Student: The target is a large polyvalent protein-associated domain-containing protein. Its site is a stretch of beta strands and neighboring loops, and the binder is an antibody Fv.

Target sequence: MKKWVENKELYGAVVHTLVFGHHGEDPEVIVALFRDSEGDWFTTSNVLNTYWDLLTGKEVCEHDAKMMVEEMVYDHFADEKRYYEEICEEFDNAGGE

Starting design: VH: EVQLVQSGAEVKKPGSSVKVSCKASGGGFRYLEISWVRQAPGQGLEWMGGIIPVTDNTNYAQKFQGRVTITADESTSTAYMELSSLRSEDTAVYYCARLTQLDDLPNIWGQGTLVTVSS VL: NFMLTQPHSVSESPGKTVTISCTRSSGSIGDDYVYWYQQRPGSAPTTVIYRNNKRASGVPDRFSGSIDSSSNSASLTISGLKTEDEADYYCQSYDRNTHHYVFGGGTKLTVL

Folding the sequences together gives this model.
Amino acid sequence: MKKWVENKELYGAVVHTLVFGHHGEDPEVIVALFRDSEGDWFTTSNVLNTYWDLLTGKEVCEHDAKMMVEEMVYDHFADEKRYYEEICEEFDNAGGE
Amino acid sequence: EVQLVQSGAEVKKPGSSVKVSCKASGGGFRYLEISWVRQAPGQGLEWMGGIIPVTDNTNYAQKFQGRVTITADESTSTAYMELSSLRSEDTAVYYCARLTQLDDLPNIWGQGTLVTVSS
Amino acid sequence: NFMLTQPHSVSESPGKTVTISCTRSSGSIGDDYVYWYQQRPGSAPTTVIYRNNKRASGVPDRFSGSIDSSSNSASLTISGLKTEDEADYYCQSYDRNTHHYVFGGGTKLTVL
């Protein structure tokens, strides 16, 4: 279950968090997204290897910023899936040892 | 206003570990960028690493990679820095600080924690 | 990571103006924001300048920060120097490639 959650902060700024929930597990925050007073978007995420970094250097609307982040997260996990599929293929090709 | 309050001074033997706490008050802890910076007697400020609690991102200076572990507990609004395999040259004041590139959040420093490593 | 180089010490008389430099060794000084901290003996650092040139709350107007891309440096300028300004001053920036914070070596300001 994937959803965006808005969070108010001590200075009135809004932080958007992309949250993933699994059956029987606590929800995990995959990405946090913040728009500063100048309109720039910043993101922090272990998945994207960002640390409150500038997302693009371009001003984009909230919807498009979220879509950019979702695409980046999807691409990351799609690559992870391919990597593990290739590992399994190595064992299959080696004759099932 | 966000404030950072650190745990008290410690005296440690070489080869042991130390864990310093940094409690944030004033809200917003999970989105802060909490860094650890140390200062040996008579020396300058040396960044060790940091954490962003909301996503549990950590980043460590190369010099400390493998010896330092930084964690955060959102339920108590507290960050921790653990330094292992202590040596006499690790004697320093250890600061937690909120360092940032974001213009909407303040920079603040904790009061510092003296860690003395004596053989 | 790049290095930030500061003079080891500077001194000046009360009422005069002092400038403390902070030179970035690689990449552009303008790539990442520069912060300036004041540290008095026995005390934690406090922010005096954030984001290159903005004064922190409660910092007198006589403190100012600037960036000079031609010399690849930042500067902290203190005018109308007072004896209470005697402290260590550190510049600090960020390396966007490593996500590391970088401190200058510090400058001891003496007011004579």
């Amino acid at each position: 279950m994937k959803k965006w959650v808005e969070n108010k902060e001590l200075y009135g700024a809004v932080v958007h968090t992309l949250v993933f929930g699994h059956h029987g597990e606590d929800p995990e925050v995959i990405v946090a997204l913040f728009r500063d007073s100048e309109g720039d978007w910043f993101t922090t995420s272990n998945v994207l290897n960002t640390y409150w970094d500038l997302l693009t250097g371009k001003e984009v609307c909230e919807h498009d910023a979220k879509m950019m982040v979702e695409e980046m997260v999807y691409d990351h996990f799609a690559d992870e899936k391919r990597y593990y599929e290739e590992i399994c293929e190595e064992f299959d090709n080696a004759g099932g040892e | 206003e966000v404030q950072l309050v650190q745990s008290g001074a410690e005296v440690k033997k070489p080869g042991s570990s130390v864990k310093v706490s940094c409690k944030a008050s004033g809200g917003g802890f999970r989105y802060l960028e909490i860094s650890w910076v140390r200062q040996a007697p008579g020396q300058g400020l040396e960044w060790m690493g940091g954490i962003i609690p909301v996503t549990d991102n950590t980043n460590y200076a190369q010099k400390f990679q493998g010896r330092v572990t930084i964690t955060a507990d959102e339920s108590t609004s507290t960050a921790y820095m653990e330094l292992s395999s202590l040596r006499s040259e690790d004697t320093a004041v250890y600061y937690c600080a909120r360092l940032t590139q974001l213009d909407d959040l303040p920079n603040i420093w904790g009061q510092g924690t003296l860690v003395t490593v004596s053989s | 990571n790049f290095m930030l180089t500061q003079p080891h010490s500077v001194s000046e008389s009360p009422g005069k103006t002092v400038t403390i430099s902070c030179t970035r060794s690689s990449g552009s000084i303008g790539d990442d924001y520069v912060y300036w901290y004041q540290q008095r003996p026995g005390s934690a650092p406090t922010t005096v300048i954030y984001r290159n040139n903005k004064r922190a709350s409660g910092v007198p107007d006589r403190f100012s920060g600037s960036i000079d891309s031609s010399s690849n440096s930042a500067s902290l300028t203190i005018s109308g120097l007072k004896t209470e300004d005697e402290a260590d001053y550190y510049c600090q920036s960020y390396d966007r490639n490593t996500h590391h914070y970088v401190f200058g070596g510090g400058t001891k300001l003496t007011v004579l």

How should I read the results?

Tutor: Every structure, and every gain, loss or lack of change, is a computed estimate rather than a measurement. Each mutant is compared with the template, the best design so far. Binder residues carry HC or LC for heavy or light chain, and unprefixed residues are the target's. Numbering is sequential along each chain.

Student: What does HC D104I do?

Tutor: The predicted effect is positive, and this mutant becomes the template. In CDR-H3, the aspartate's hydrogen bond to S37 gives way to isoleucine contacts with A13 and F34, while HC D103 picks up the S37 backbone. A greasy side chain probably suits this nonpolar patch better than a charge.

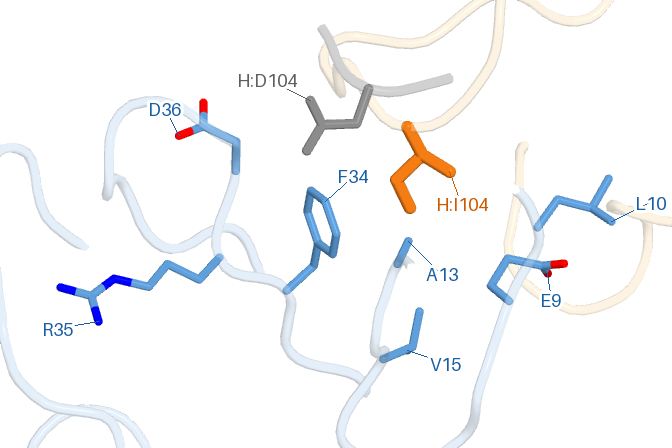
HC D104I near A13, F34 and D36, with the old side chain gray, the new one orange and target residues blue. Each close-up shows one of several predicted models, with close polar atoms joined by dashes; only those that persist from model to model count as bonds in the text.

Student: And HC N57T, in CDR-H2?

Tutor: It is predicted to be harmless but no improvement, so the template stays. Both side chains touch N46 and Y51. Threonine trades a hydrogen bond to the T50 backbone for one to N46, apparently an even exchange.

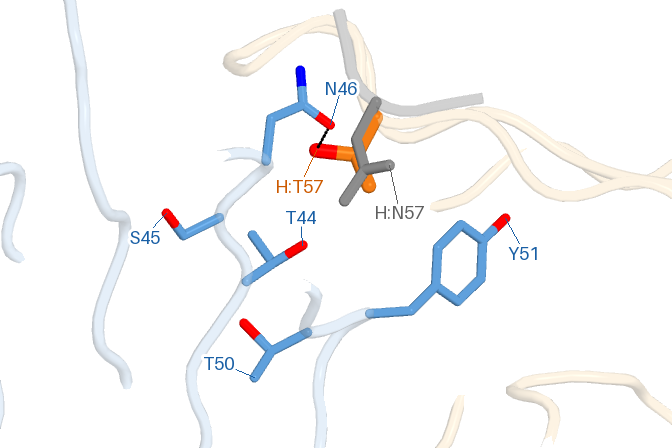
HC N57T beside target N46, T50 and Y51.

Student: What about HC L102I + LC R51S?

Tutor: The pair is predicted to be harmful. In CDR-H3, isoleucine keeps leucine's contacts with F34 and W52 but misses F42. In CDR-L2, serine gives up arginine's salt bridge to D36. Either loss could be responsible.

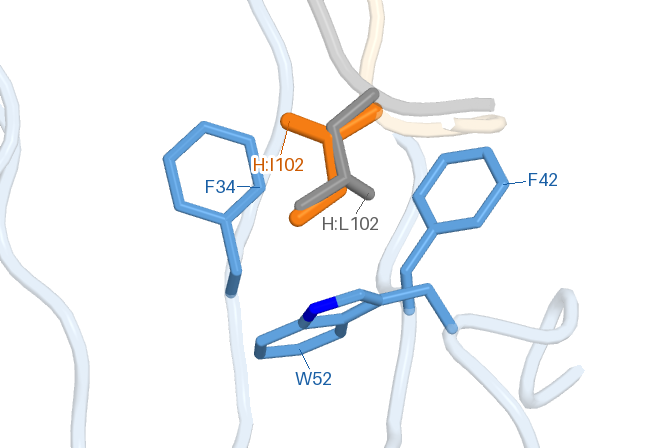
HC L102I with target F34, F42 and W52.

Student: How does HC V54Y fare?

Tutor: Its predicted effect is negative. This CDR-H2 valine rests on V29, and tyrosine also reaches A32 and T44, hydrogen bonding to their backbones. However, HC E33 and HC I52 lose W52, and HC I51 loses its backbone bond to Y51. The larger ring may displace its neighbors.

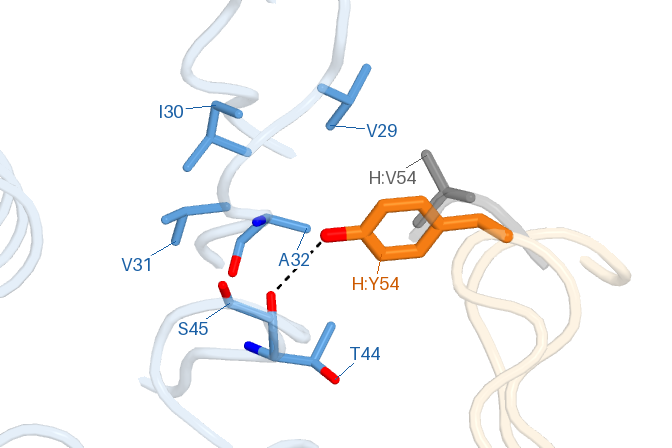
HC V54Y near target V29, A32 and T44.

Student: What happens with HC T55V + LC G30D?

Tutor: Together they are predicted to be helpful, and both enter the template. Valine keeps threonine's backbone hydrogen bond to N46 and adds a nonpolar contact with V29. Nearby, HC G27 bonds to Y11 and HC L32 meets L10. The CDR-L1 position has no lasting contact before or after, though neither replacement can be credited alone.

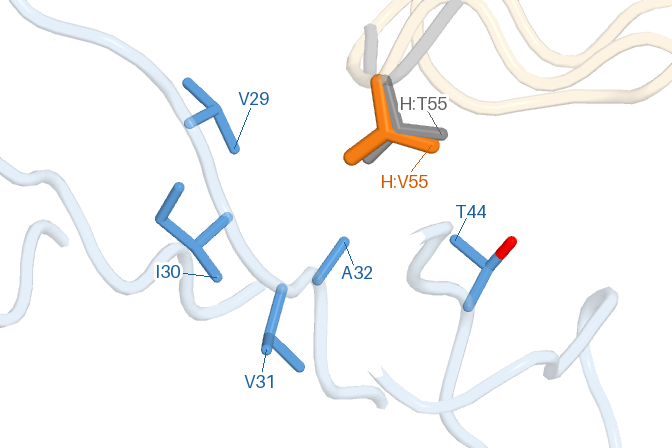
HC T55V near target V29, V31 and T44.

Student: And HC I52F + HC Q101M?

Tutor: The predicted effect is strongly negative. The CDR-H2 isoleucine lies against T44, Y51 and W52, whereas phenylalanine exchanges Y51 for F34. In CDR-H3, methionine loses glutamine's faint contact with F42 and W52. Backbone bonds from HC Y31 to W52 and HC I51 to Y51 also vanish, suggesting a disturbed fit around these aromatics.

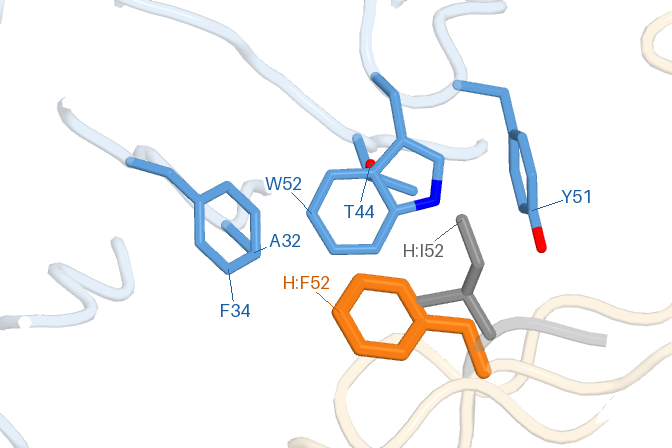
HC I52F among target F34, T44, Y51 and W52.

Student: What does LC Y94F do?

Tutor: This replacement is predicted to be harmful. The CDR-L3 tyrosine hydrogen bonds to D53 and the Y51 backbone, while phenylalanine merely leans on Y51. The missing hydroxyl is the likely cause.

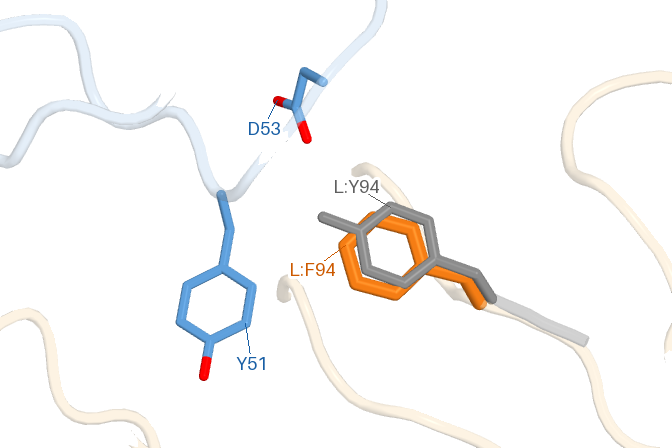
LC Y94F beside target Y51 and D53.

Student: How about HC E33D + HC I52F?

Tutor: The predicted effect is neutral, leaving the template unchanged. In CDR-H1, the shorter aspartate loses glutamate's contacts with Y51 and W52. Phenylalanine this time keeps isoleucine's partners, T44, Y51 and W52. Perhaps the smaller acid leaves room for the ring.

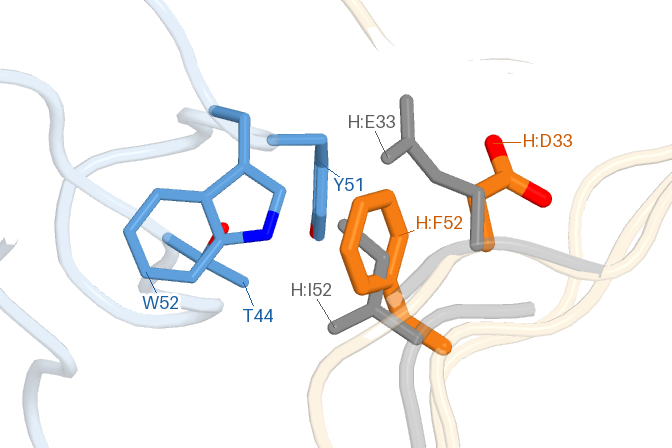
HC E33D + HC I52F with target T44, Y51 and W52.

Student: And HC G26R + HC D103L?

Tutor: That mutant is predicted to be very harmful. Arginine only grazes Y11, where glycine makes a backbone hydrogen bond. Leucine touches E38 but forfeits the CDR-H3 aspartate's hydrogen bonds to S37. These losses may outweigh any relief from removing a negative charge beside D36.

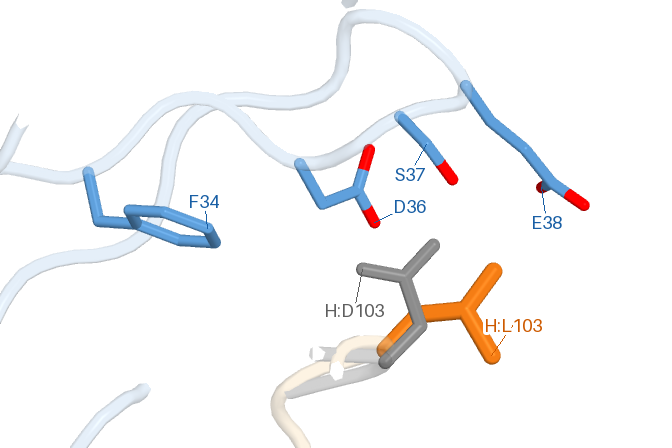
HC D103L near target D36, S37 and E38.

Student: What comes of HC V55Y + HC N59W?

Tutor: A strongly negative effect is predicted. Tyrosine spreads from V29 across T44, S45 and N46, and tryptophan touches Y51 as asparagine does. Yet HC E33 and HC I51 lose Y51, and HC I52 loses T44. So much bulk may crowd CDR-H2.

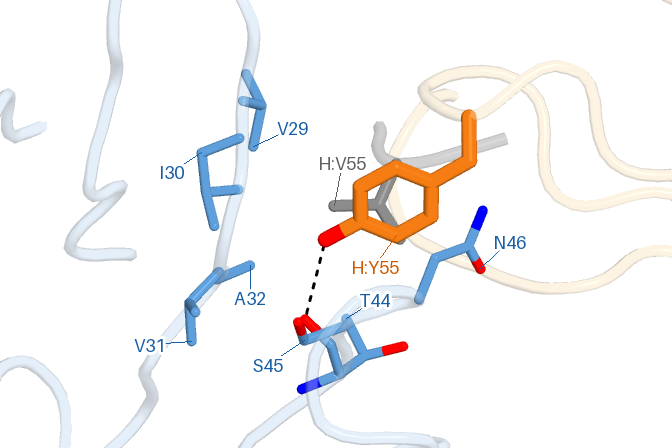
HC V55Y with target V29, T44, S45 and N46.

Student: And HC G27L + LC H99N?

Tutor: The predicted effect is negative. Leucine loses the CDR-H1 glycine's backbone bond to Y11 and only brushes E9 and Y11. In CDR-L3, asparagine retains histidine's links to Y51 and D53 but no longer reaches N49. Their shares in the result cannot be separated.

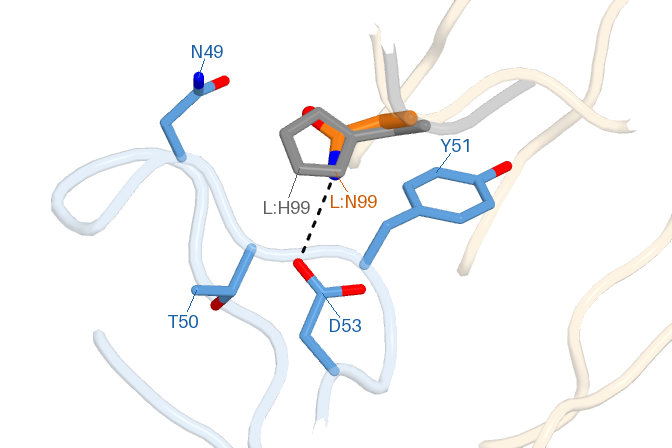
LC H99N beside target N49, Y51 and D53.

Student: What does HC L102R do?

Tutor: It is predicted to be harmful. Arginine touches the same F34, F42 and W52 as leucine, but burying a charge among those rings is probably costly. Elsewhere, LC R51 gains a salt bridge to E38, while LC H99 loses its bond to D53.

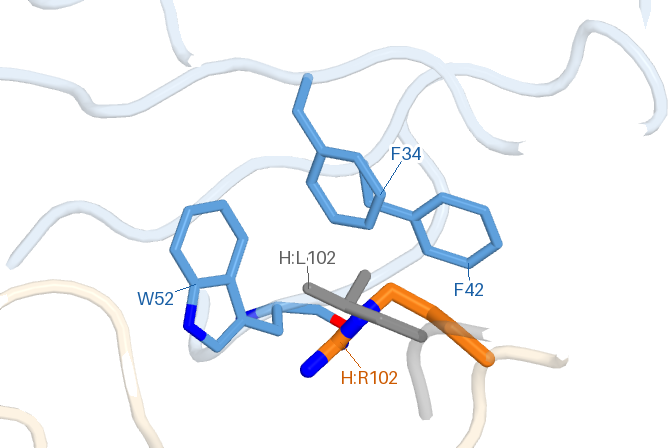
HC L102R among target F34, F42 and W52.

Student: How about HC V55T + HC I104D?

Tutor: Restoring these starting residues has a negative predicted effect. Threonine meets V31 and T44 instead of V29. Aspartate finds no stable partner where isoleucine covers L10, A13 and F34, which fits a preference for nonpolar chemistry there.

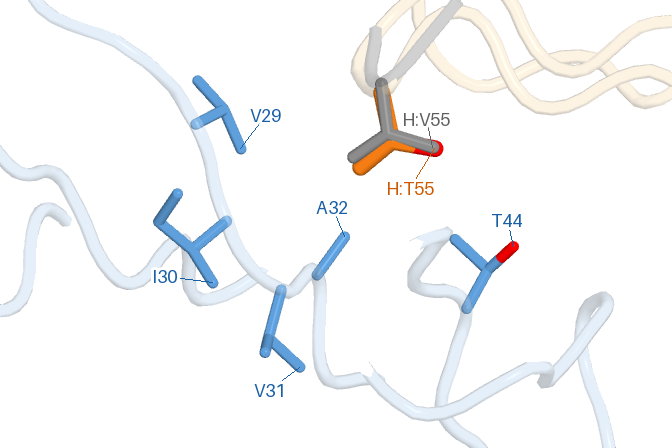
HC V55T near target V29, V31 and T44.

Student: And HC E33D + HC N57F?

Tutor: The combination is predicted to be helpful and becomes the template. Aspartate withdraws from Y51 and only skims W52. Phenylalanine stays against Y51 but drops asparagine's links to N46 and T50. Pairing two aromatic rings may help, but contacts are mostly lost, so they do not readily explain the gain.

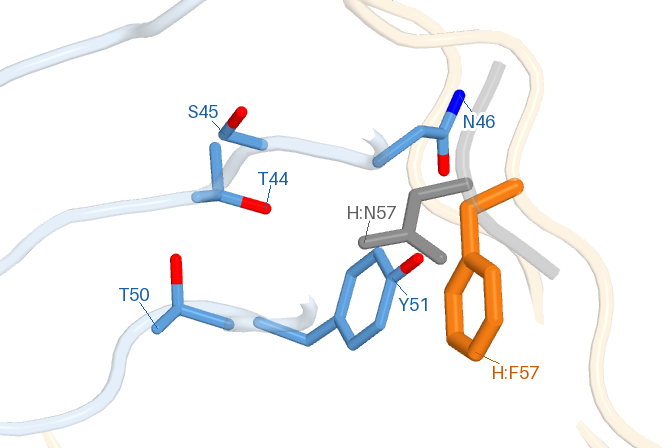
HC N57F beside target N46, T50 and Y51.

Student: What does HC I52F do alone on this template?

Tutor: Here the predicted effect is strongly negative. Phenylalanine leaves isoleucine's partner Y51 for T44 and W52, and both HC Y31 and HC Q101 lose hydrogen bonds to W52. The earlier neutral mutant with this ring differs only in having HC N57, so phenylalanines at both HC 52 and HC 57 may compete for space.

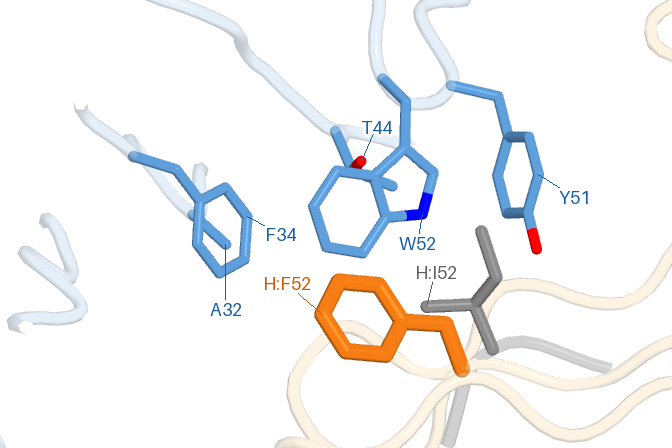
HC I52F with target T44, Y51 and W52.

Student: What about HC Y31L?

Tutor: It is predicted to be very harmful. The CDR-H1 tyrosine hydrogen bonds to N7 and lies along N7, L10 and V15. Leucine keeps V15 and the backbone bond to W52, but trades N7 and L10 for E9, F34 and W52. HC G28 also loses its backbone bond to E9. This spot seems to need tyrosine's reach and polar tip.

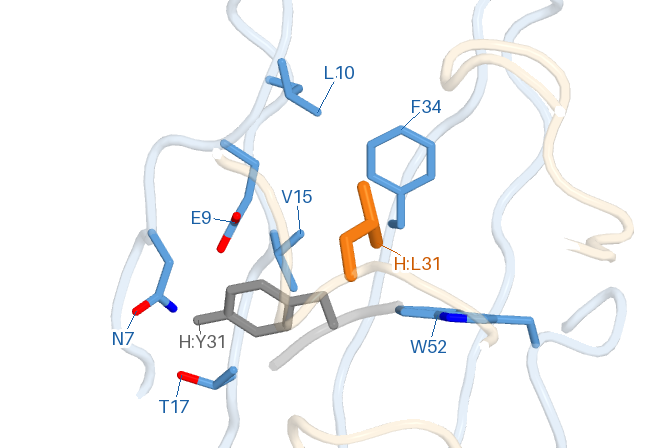
HC Y31L among target N7, L10, V15 and W52.

Student: And HC G27I + HC D103K?

Tutor: Their predicted effect is strongly negative. Isoleucine settles against E9, which glycine hardly reaches. Lysine forms a salt bridge with E38 but abandons aspartate's bonds to S37. Those bonds may matter more than matching charges, although both mutants at HC 103 also replace a CDR-H1 glycine.

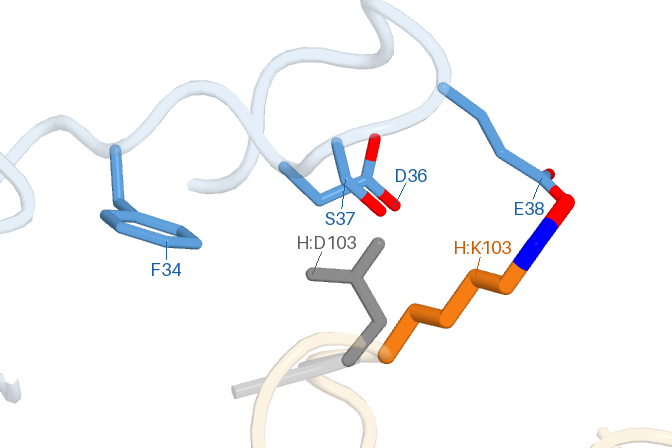
HC D103K near target D36, S37 and E38.

Student: How does HC F57N + HC L99D fare?

Tutor: The pair is predicted to be harmful. Asparagine keeps Y51 and adds hydrogen bonds to N46 and the T50 backbone. HC 99, in CDR-H3, has no persistent target contact either way. Losing the ring could be the cost, or the new charge could unsettle the loop, but the contacts do not decide it.

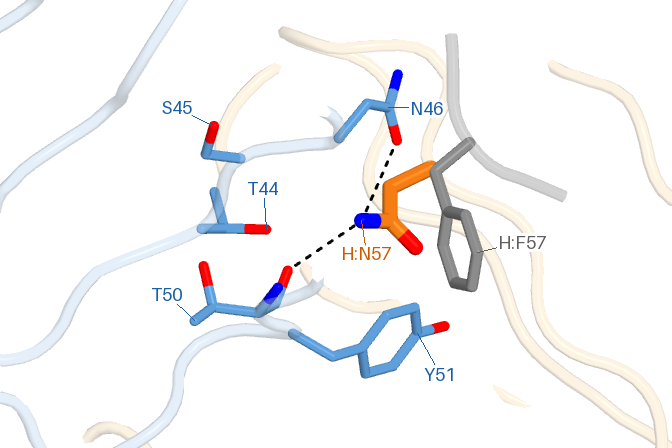
HC F57N beside target N46, T50 and Y51.

Student: Which design is best overall?

Tutor: The one carrying HC E33D + HC T55V + HC N57F + HC D104I + LC G30D. It is predicted to be far better than the start, with a confidently modelled interface.

Final design: VH: EVQLVQSGAEVKKPGSSVKVSCKASGGGFRYLDISWVRQAPGQGLEWMGGIIPVVDFTNYAQKFQGRVTITADESTSTAYMELSSLRSEDTAVYYCARLTQLDILPNIWGQGTLVTVSS VL: NFMLTQPHSVSESPGKTVTISCTRSSGSIDDDYVYWYQQRPGSAPTTVIYRNNKRASGVPDRFSGSIDSSSNSASLTISGLKTEDEADYYCQSYDRNTHHYVFGGGTKLTVL

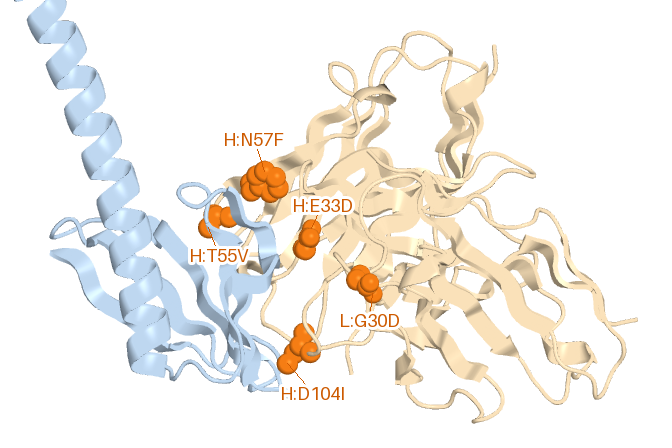
The final complex, with the target pale blue, the binder pale orange and side chains that differ from the start as orange spheres.

Student: So what does this target want from a binder?

Tutor: The predictions favor a nonpolar center: leucine at HC 102 against F34, F42 and W52, and isoleucine at HC 104 against L10, Y11 and F34. Around Y51 they favor HC I52 and HC F57, the latter alongside the short HC D33. Compact valines suit HC 54 and HC 55, near V29.

Around that center, they favor specific polar links: HC Y31 to N7, HC D103 to S37, LC Y94 and HC Q101 to D53, and LC H99 to N49. The basic LC R51 and LC K54 pair with D36 and E38.

They argue against charge at HC 102 or HC 104, and against giving up the tyrosines at HC 31 and LC 94. Large rings are best avoided at HC 54, and at HC 52 when HC F57 is present. Paired replacements also caution against bulk at HC 55 and HC 59, or in place of HC G26 and HC G27. Extra contacts seem to offer little when they disturb the fit around Y51 and W52.